Mutating an antibody Fv against an MmcQ/YjbR family protein

The target is an MmcQ/YjbR family DNA-binding protein from Tessaracoccus, or possibly one domain of it.

Target sequence: MPHAFDPHHPTLVRVRQLALALPGAAEKLVVGHPAFYTRKVFAYFGMSYKTGDTWTHNPVSVSVLLPDDERLALLEEARCFVPGYIGPAGFVGVLLDDATDWEEIGELLEESFRLTAGARLVAALDGRHRSS

The binder is an antibody Fv, with heavy (HC) and light (LC) chains each numbered sequentially.

Starting design: VH: DVQLQESGPSLVKPSQTLSLTCSVTGDSDEDGFWSWIRKFPGNRLEYMGYVFRAGHTYYNPSLKSRISITRDTSKNQYYLDLNSVTTEDTATYYCANIDNFYWGQGTLVTVSA VL: DIVLTQSPATLSVTPGNSVSLSCRASQSVGSFLHWYQQKSHESPRLLIKYASTLASGIPSRFSGSGSGTDFTLSINSVETEDFGMYFCQQSFAPQVTFGGGTKLEIK

In silico complex, binder last:
């Protein structure tokens, strides 16, 4: 079946591994894009974005929910963007490439998870950190 | 199984506010783009906008000063308010979740004196 | 906004014959193009999602093709229940748009 994105893109596989490692996380499509969720989506892959009048289609990227001050700080960086559909809700997109700091991406995914997953799942994540 | 049902008046006078309710059953999706769409006489469809989660909206620029879409998650309902209507707002109004392809049955709203 | 132009505006066909309906986008929408059927006094019925994926419960005589700017809905061996309006819709941009429609009439 044709896809709107490359389902085997190596960067998507890496984001999926990190996102699905979080307690209770699952994957679905939202407006044709991979999304990682518990009760709510905490990460989207490849969301389109607009710069001026130009749309960028399916960038290699991850979008996460962050507190406004952290989101606004990240939006000062050239690799970050306001994703379509979800940007007004507080998501920020991060372009991914060979220079990507994957520890940072894991931290962003975890922070977004903490904002969305609810106390039970956050407690489960905290238990995993203590037992490691 | 998800079902959407529009409710509200079928007749509204010019300059009034058109207010509609969409009741959603079988779905508590926090991540849906809960939308309003209308079909004019002559079969033209217009996407009006959505509400995402508890208050994040997108509105069609042609409507942006007149439209409000809101959601009450405790009732699993979302709402359309369209201010200052004219006869050009006569249409069949649909609630929809177009990322999952759910549509209500539609409700005809006539704007006339 | 992304404009979707559908052609022809009206298509008359004898049941049993095959037809193709066109949707052209003013800029590329990738595969984010969907097709609906709408009969009088009914809500739109999804036929094809993401350019070519047949929706659940839709007869296999319906098919979709294309990507980018040019898309086709095909109906093989039209049946009398197929008459009505056909719309394309793009979801590439949050500014969702619909085509103007093609009316399929039974000759």
């Amino acid at each position: 079946m044709p896809h709107a994105f490359d389902p085997h893109h190596p960067t998507l596989v890496r984001v999926r591994q990190l996102a699905l490692a979080l307690p209770g996380a699952a994957e679905k499509l939202v407006v044709g894009h991979p999304a990682f969720y518990t009760r709510k989506v905490f990460a989207y892959f490849g969301m389109s974005y607009k710069t001026g009048d130009t749309w960028t289609h399916n960038p290699v990227s991850v979008s996460v929910l962050l507190p406004d001050d952290e989101r606004l700080a990240l939006l000062e960086e050239a690799r970050c963007f306001v994703p379509g559909y979800i940007g007004p809700a507080g998501f920020v997109g991060v372009l991914l490439d060979d220079a990507t700091d994957w520890e940072e991406i894991g931290e962003l995914l975890e922070e977004s998870f903490r904002l969305t997953a609810g106390a039970r799942l956050v407690a489960a994540l905290d238990g995993r950190h203590r037992s490691s | 199984d998800v079902q959407l049902q529009e409710s509200g008046p079928s007749l509204v006078k010019p300059s009034q506010t058109l207010s509609l309710t969409c009741s959603v059953t079988g779905d508590s999706d926090e991540d849906g783009f809960w939308s309003w769409i209308r079909k004019f006489p002559g079969n033209r469809l217009e996407y009006m906008g959505y509400v995402f989660r508890a208050g994040h909206t997108y509105y069609n620029p042609s409507l942006k000063s007149r439209i409000s879409i809101t959601r009450d998650t405790s009732k699993n309902q979302y709402y359309l308010d369209l201010n200052s209507v004219t006869t050009e707002d006569t249409a069949t109004y649909y609630c929809a979740n177009i990322d999952n392809f759910y549509w209500g049955q539609g409700t005809l709203v006539t704007v006339s004196a | 906004d992304i404009v979707l132009t559908q052609s022809p505006a009206t298509l008359s066909v004898t049941p049993g014959n095959s037809v193709s309906l066109s949707c052209r986008a003013s800029q590329s929408v990738g595969s984010f193009l969907h097709w609906y059927q709408q009969k009088s006094h009914e809500s739109p019925r999804l036929l094809i999602k993401y350019a070519s994926t047949l929706a659940s419960g839709i007869p296999s005589r319906f098919s979709g093709s294309g990507s980018g700017t040019d898309f086709t809905l095909s109906i093989n061996s039209v049946e009398t229940e197929d008459f009505g309006m056909y719309f394309c819709q793009q979801s590439f941009a949050p500014q969702v748009t619909f085509g103007g429609g093609t009316k399929l009439e039974i000759k």

The site is mostly loops and strands. It takes in the target's K28 to H33, the nearby K40 and V41, a stretch around W55 and H57, and the segment from G84 to F91. All structures and effects on binding described here are computed, and none has been tested by experiment.

The first candidate, LC G30P/S91F, scores far below the starting design. In the starting model, G30 in CDR-L1 only grazes target H57, while S91 in CDR-L3 hydrogen-bonds through its backbone to target Y85. The mutant cannot be placed reliably on the target. Proline could strain one loop or phenylalanine crowd the other, but the effects cannot be separated.

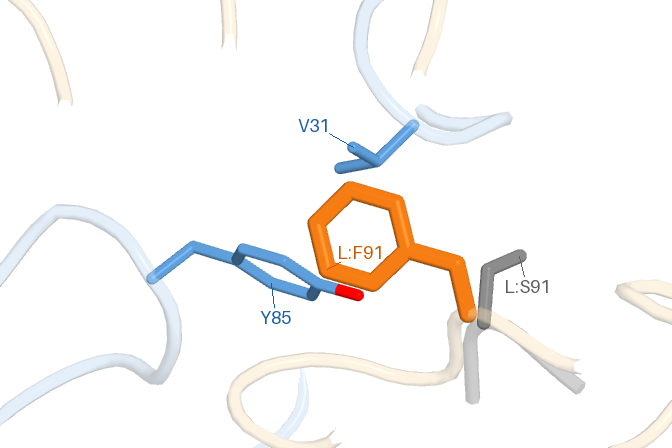
LC S91F overlaid on the earlier pose near target V31 and Y85, with the old side chain gray, the new one orange and target residues blue. Each close-up shows one of several predicted models, with close polar atoms joined by dashes; the discussion ignores those that don't recur across predictions.

HC F52I with LC F32Y is computed to be strongly unfavorable. HC F52 in CDR-H2 lies against target I86 and A89, and LC F32 in CDR-L1 against target A4, G32, H33 and H57. With one ring removed and the other given a hydroxyl, the binding mode becomes uncertain, and either change could be responsible.

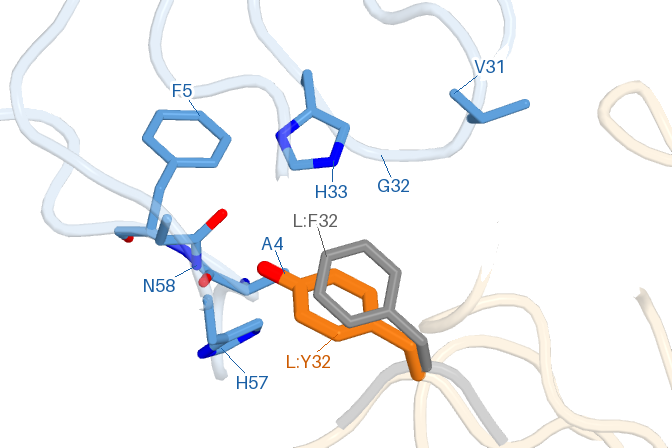
LC F32Y overlaid on the earlier pose among target A4, V31, G32, H33, H57 and N58.

LC F32A on its own scores far below the starting design and yields no dependable model of the complex. A methyl group presumably cannot span the gap that the ring fills between the target's N-terminal segment and its histidines H33 and H57.

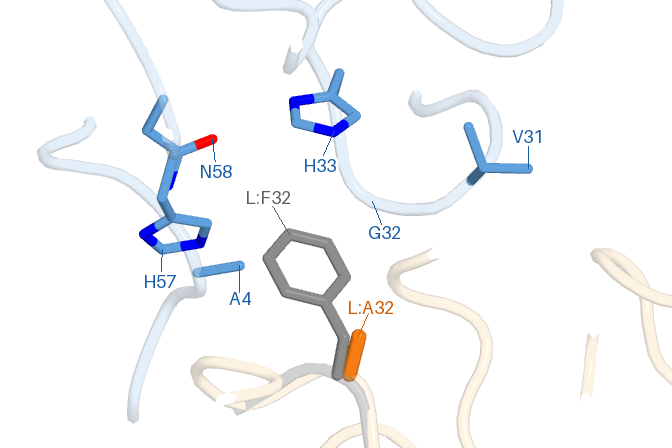
LC F32A overlaid on the earlier pose, with target A4, G32, H33 and H57 nearby.

HC F33V, in CDR-H1, is computed to be very unfavorable. The phenylalanine rests on target V31, Y85 and I86, bridging separate hydrophobic loops, and with valine the pose is unresolved. Valine is also nonpolar, so the likely problem is its shorter reach.

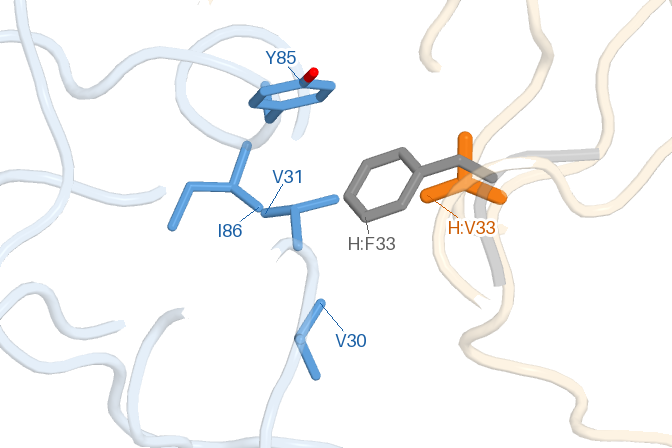
HC F33V overlaid on the earlier pose beside target V30, V31, Y85 and I86.

LC F32A/S52K scores far below the starting design, again without a trustworthy pose. S52 in CDR-L2 merely brushes target P2. Losing the F32 ring is enough to explain the result, and the lysine does not rescue it.

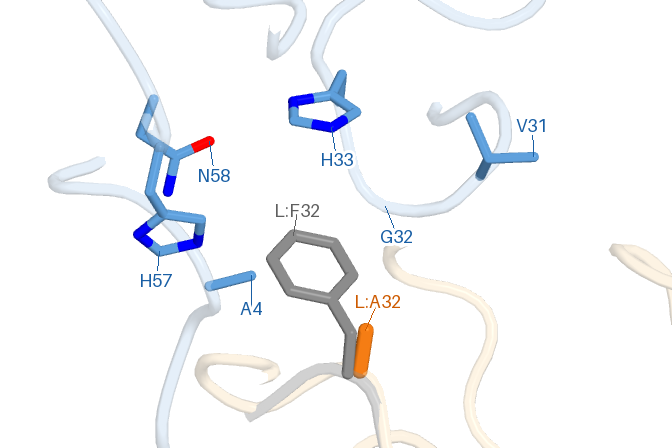
LC F32A from the F32A/S52K candidate, overlaid on the earlier pose near target A4, G32, H33 and H57.

HC Y58L/D99N scores above the starting design and becomes the best design so far. Neither tyrosine nor leucine at 58 touches the target consistently. In CDR-H3, D99 simply leans on target V31, whereas N99 also reaches V30 and hydrogen-bonds to the V31 backbone. LC F32 picks up target N58 as well. A neutral amide that can donate a hydrogen bond plausibly suits this valine surface better than a carboxylate, although Y58L may share the credit.

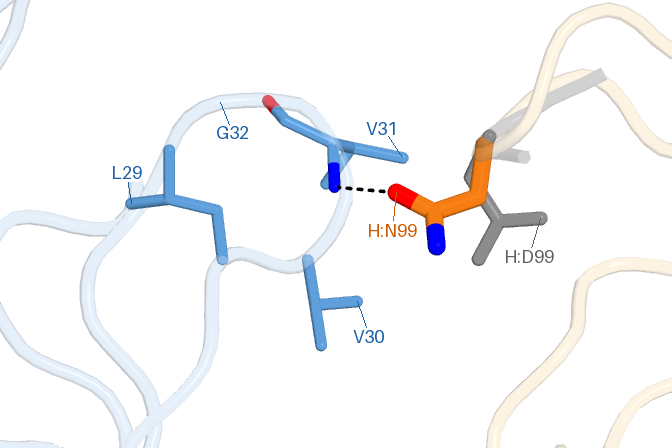
HC D99N beside target L29, V30, V31 and G32.

Added to that design, LC Y50R is computed to be unfavorable. The CDR-L2 tyrosine sits against target G32 and hydrogen-bonds to its backbone, while arginine only skims L29 and G32. HC N99 also loses its V30 contact and its bond to V31. A flat ring seems to fit this glycine turn better than a flexible, charged chain.

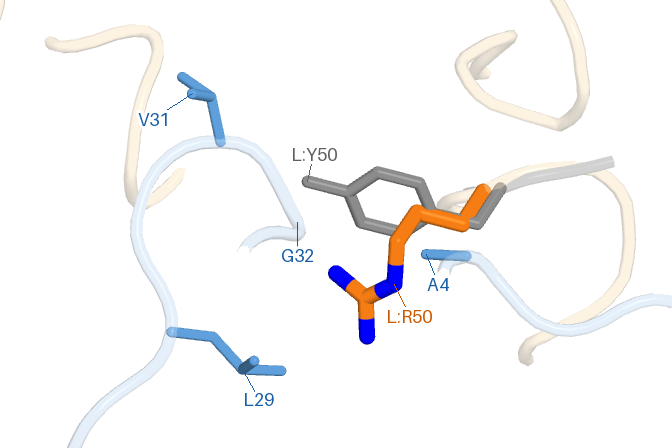
LC Y50R near target A4, L29, V31 and G32.

LC S91K scores far below the best design so far and leaves the Fv without a convincing placement. The serine's bond to target Y85 comes from its backbone, which lysine also has, so that contact alone does not explain the drop. Together with the earlier candidate containing S91F, it suggests little room for a large side chain.

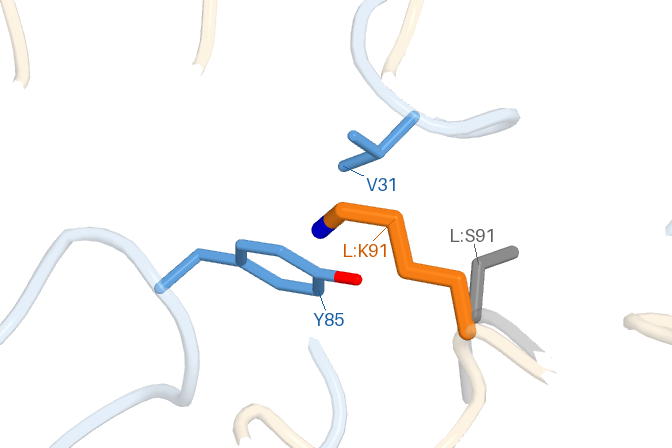
LC S91K overlaid on the earlier pose next to target V31 and Y85.

LC F32W scores about level with the best design so far and is not kept. Tryptophan retains target A4, H33 and H57 and adds a hydrogen bond to the V31 backbone, but gives up G32 and N58. HC I98 also loses target Y85, and HC N99 loses V30. The position apparently accepts a larger ring, with gains and losses cancelling.

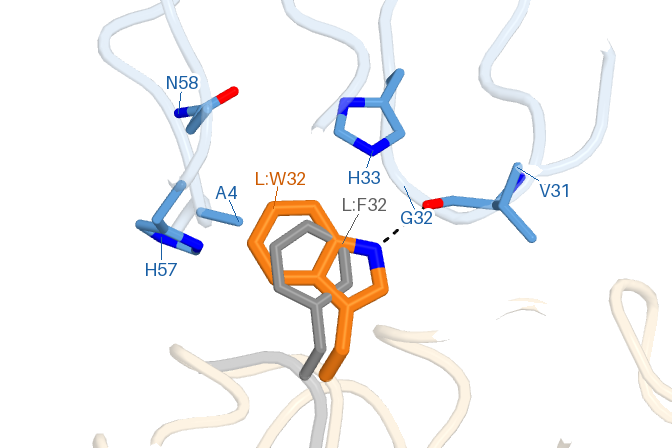
LC F32W among target A4, V31, G32, H33, H57 and N58.

HC H56A, in CDR-H2, is computed to be favorable and is carried forward. Histidine contacts target P88 and A89 and hydrogen-bonds to the P88 backbone. Alanine keeps the nonpolar contacts without the bond, and LC F32 slips off target N58. The contacts do not explain the gain, though a small side chain may settle more easily against this helical turn.

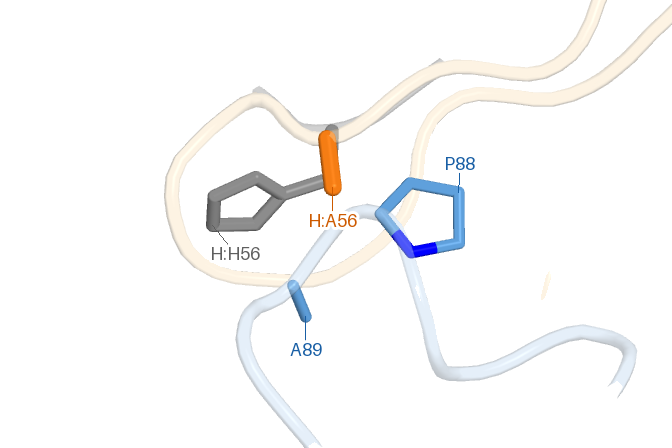
HC H56A against target P88 and A89.

HC D31N scores far below the best design so far. The CDR-H1 aspartate forms a salt bridge with target K28, lies against K40 and V41, and hydrogen-bonds to the V41 backbone. With asparagine the Fv adopts a different pose, putting residue 31 against target L20 and E27. Since the side chains are nearly the same shape, the negative charge probably anchors the loop between the lysines.

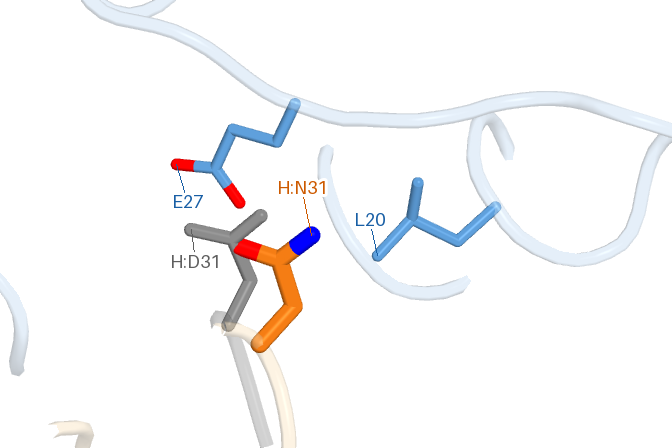
HC D31N near target L20 and E27, with the old binder overlaid on the new pose.

HC Y50F is computed to be roughly neutral, so tyrosine stays. This CDR-H2 residue loses its hydrogen bond to the backbone of target Y85, but its ring remains against that residue. The hydroxyl appears to add little.

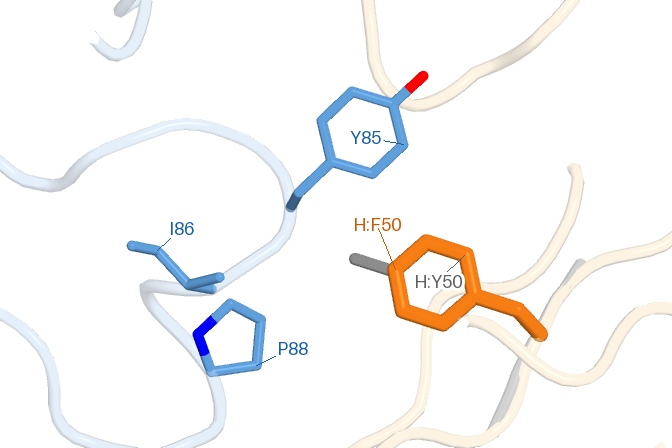
HC Y50F beside target Y85, I86 and P88.

HC Y50I with LC Q27N scores far below the best design so far, and its pose is unreliable. Q27 in CDR-L1 makes only glancing contact with target D53 and W55. Given the tolerance for phenylalanine at HC 50, losing the ring against target Y85 is a reasonable suspect, but neither mutation is tested alone.

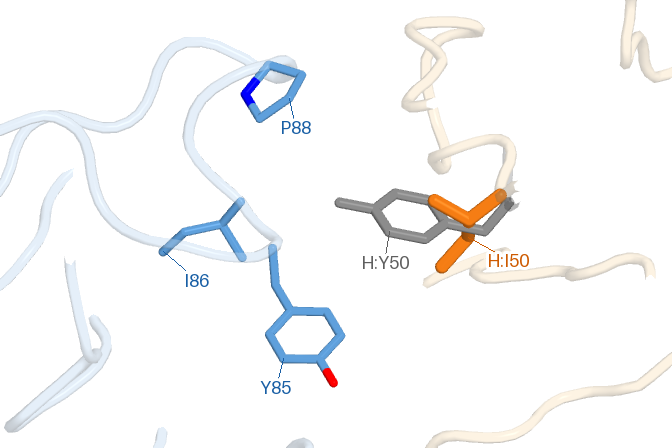
HC Y50I overlaid on the earlier pose near target Y85, I86 and P88.

LC F92L, in CDR-L3, scores above the best design so far and replaces it. Leucine keeps the phenylalanine's contacts with target S48, W55 and H57, and its backbone now hydrogen-bonds to S48. Elsewhere, LC I2 meets target W55, LC Q27 bonds to the target D53 backbone, and HC F33 reaches target V30. The smaller hydrophobic side chain may let the Fv seat more closely.

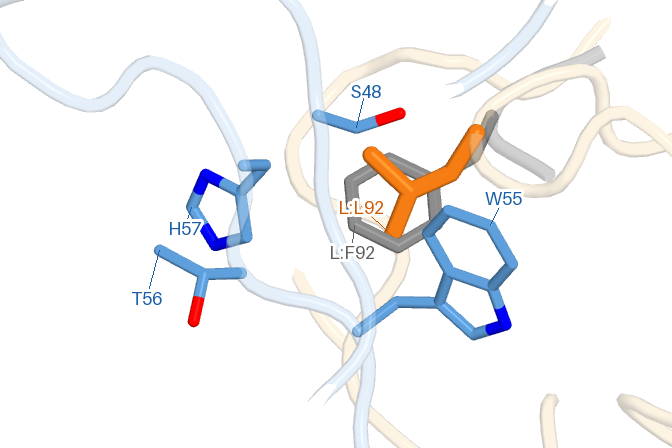
LC F92L among target S48, W55, T56 and H57.

HC D31G with LC A93R is computed to be strongly unfavorable, with no clear binding mode. Glycine removes the carboxylate that pairs with target K28. Arginine replaces a small CDR-L3 residue that tucks against target W55 and bonds through its backbone to Y85. The D31N result makes the lost charge a likely cause, while the arginine's share is unknown.

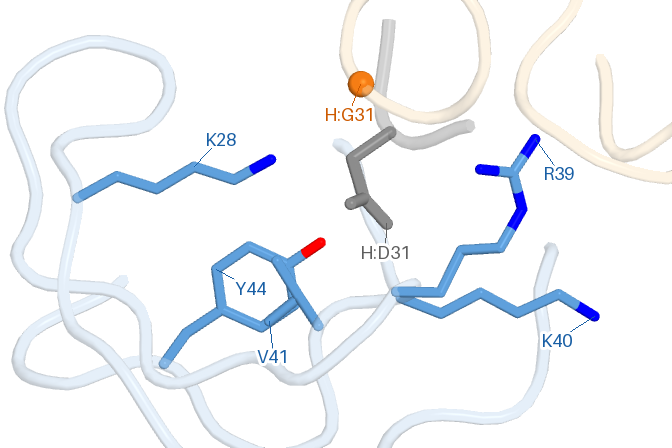
HC D31G overlaid on the earlier pose near target K28, R39, K40, V41 and Y44.

HC E30R with LC S52E scores far below the best design so far, and the model cannot settle on a placement. E30 in CDR-H1 lies against target K40, whereas S52 has no consistent partner. An arginine beside target R39 and K40 could be repelled, though the pairing leaves that unproven.

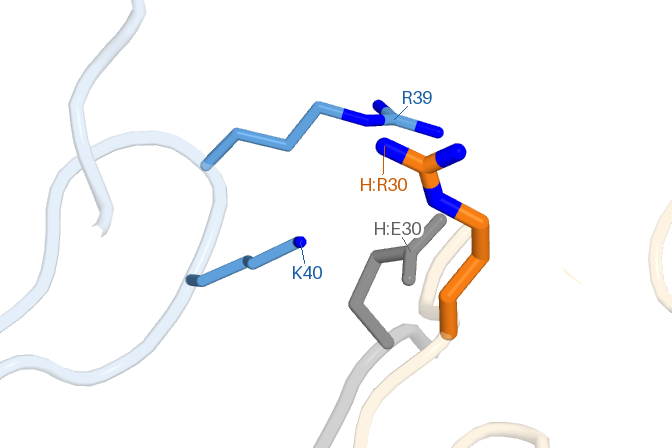
HC E30R overlaid on the earlier pose beside target R39 and K40.

The best design overall carries HC H56A/Y58L/D99N and LC F92L. It scores far above the starting design, and its interface is predicted with confidence.

Final design: VH: DVQLQESGPSLVKPSQTLSLTCSVTGDSDEDGFWSWIRKFPGNRLEYMGYVFRAGATLYNPSLKSRISITRDTSKNQYYLDLNSVTTEDTATYYCANINNFYWGQGTLVTVSA VL: DIVLTQSPATLSVTPGNSVSLSCRASQSVGSFLHWYQQKSHESPRLLIKYASTLASGIPSRFSGSGSGTDFTLSINSVETEDFGMYFCQQSLAPQVTFGGGTKLEIK

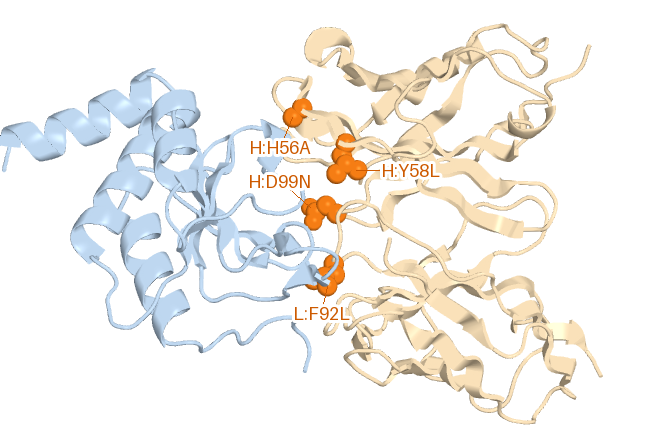
The final complex, with the target pale blue, the binder pale orange and the mutated side chains as orange spheres.

For this target, the predictions favor an acidic CDR-H1, with HC D29 and especially D31 pairing with target K28. They favor aromatic rings at HC 33 over target V31, Y85 and I86, at LC 32 by target H33 and H57, at LC 50 on target G32, and probably at HC 50 against target Y85. More modest side chains do well elsewhere: alanine at HC 56 against target P88 and A89, leucine at LC 92 by target W55, serine at LC 91 and, tested only alongside HC Y58L, asparagine at HC 99 by the target V31 backbone. The changes to avoid are neutralizing HC D31, shrinking the rings at HC 33 or LC 32, and putting long basic side chains at LC 50 or LC 91.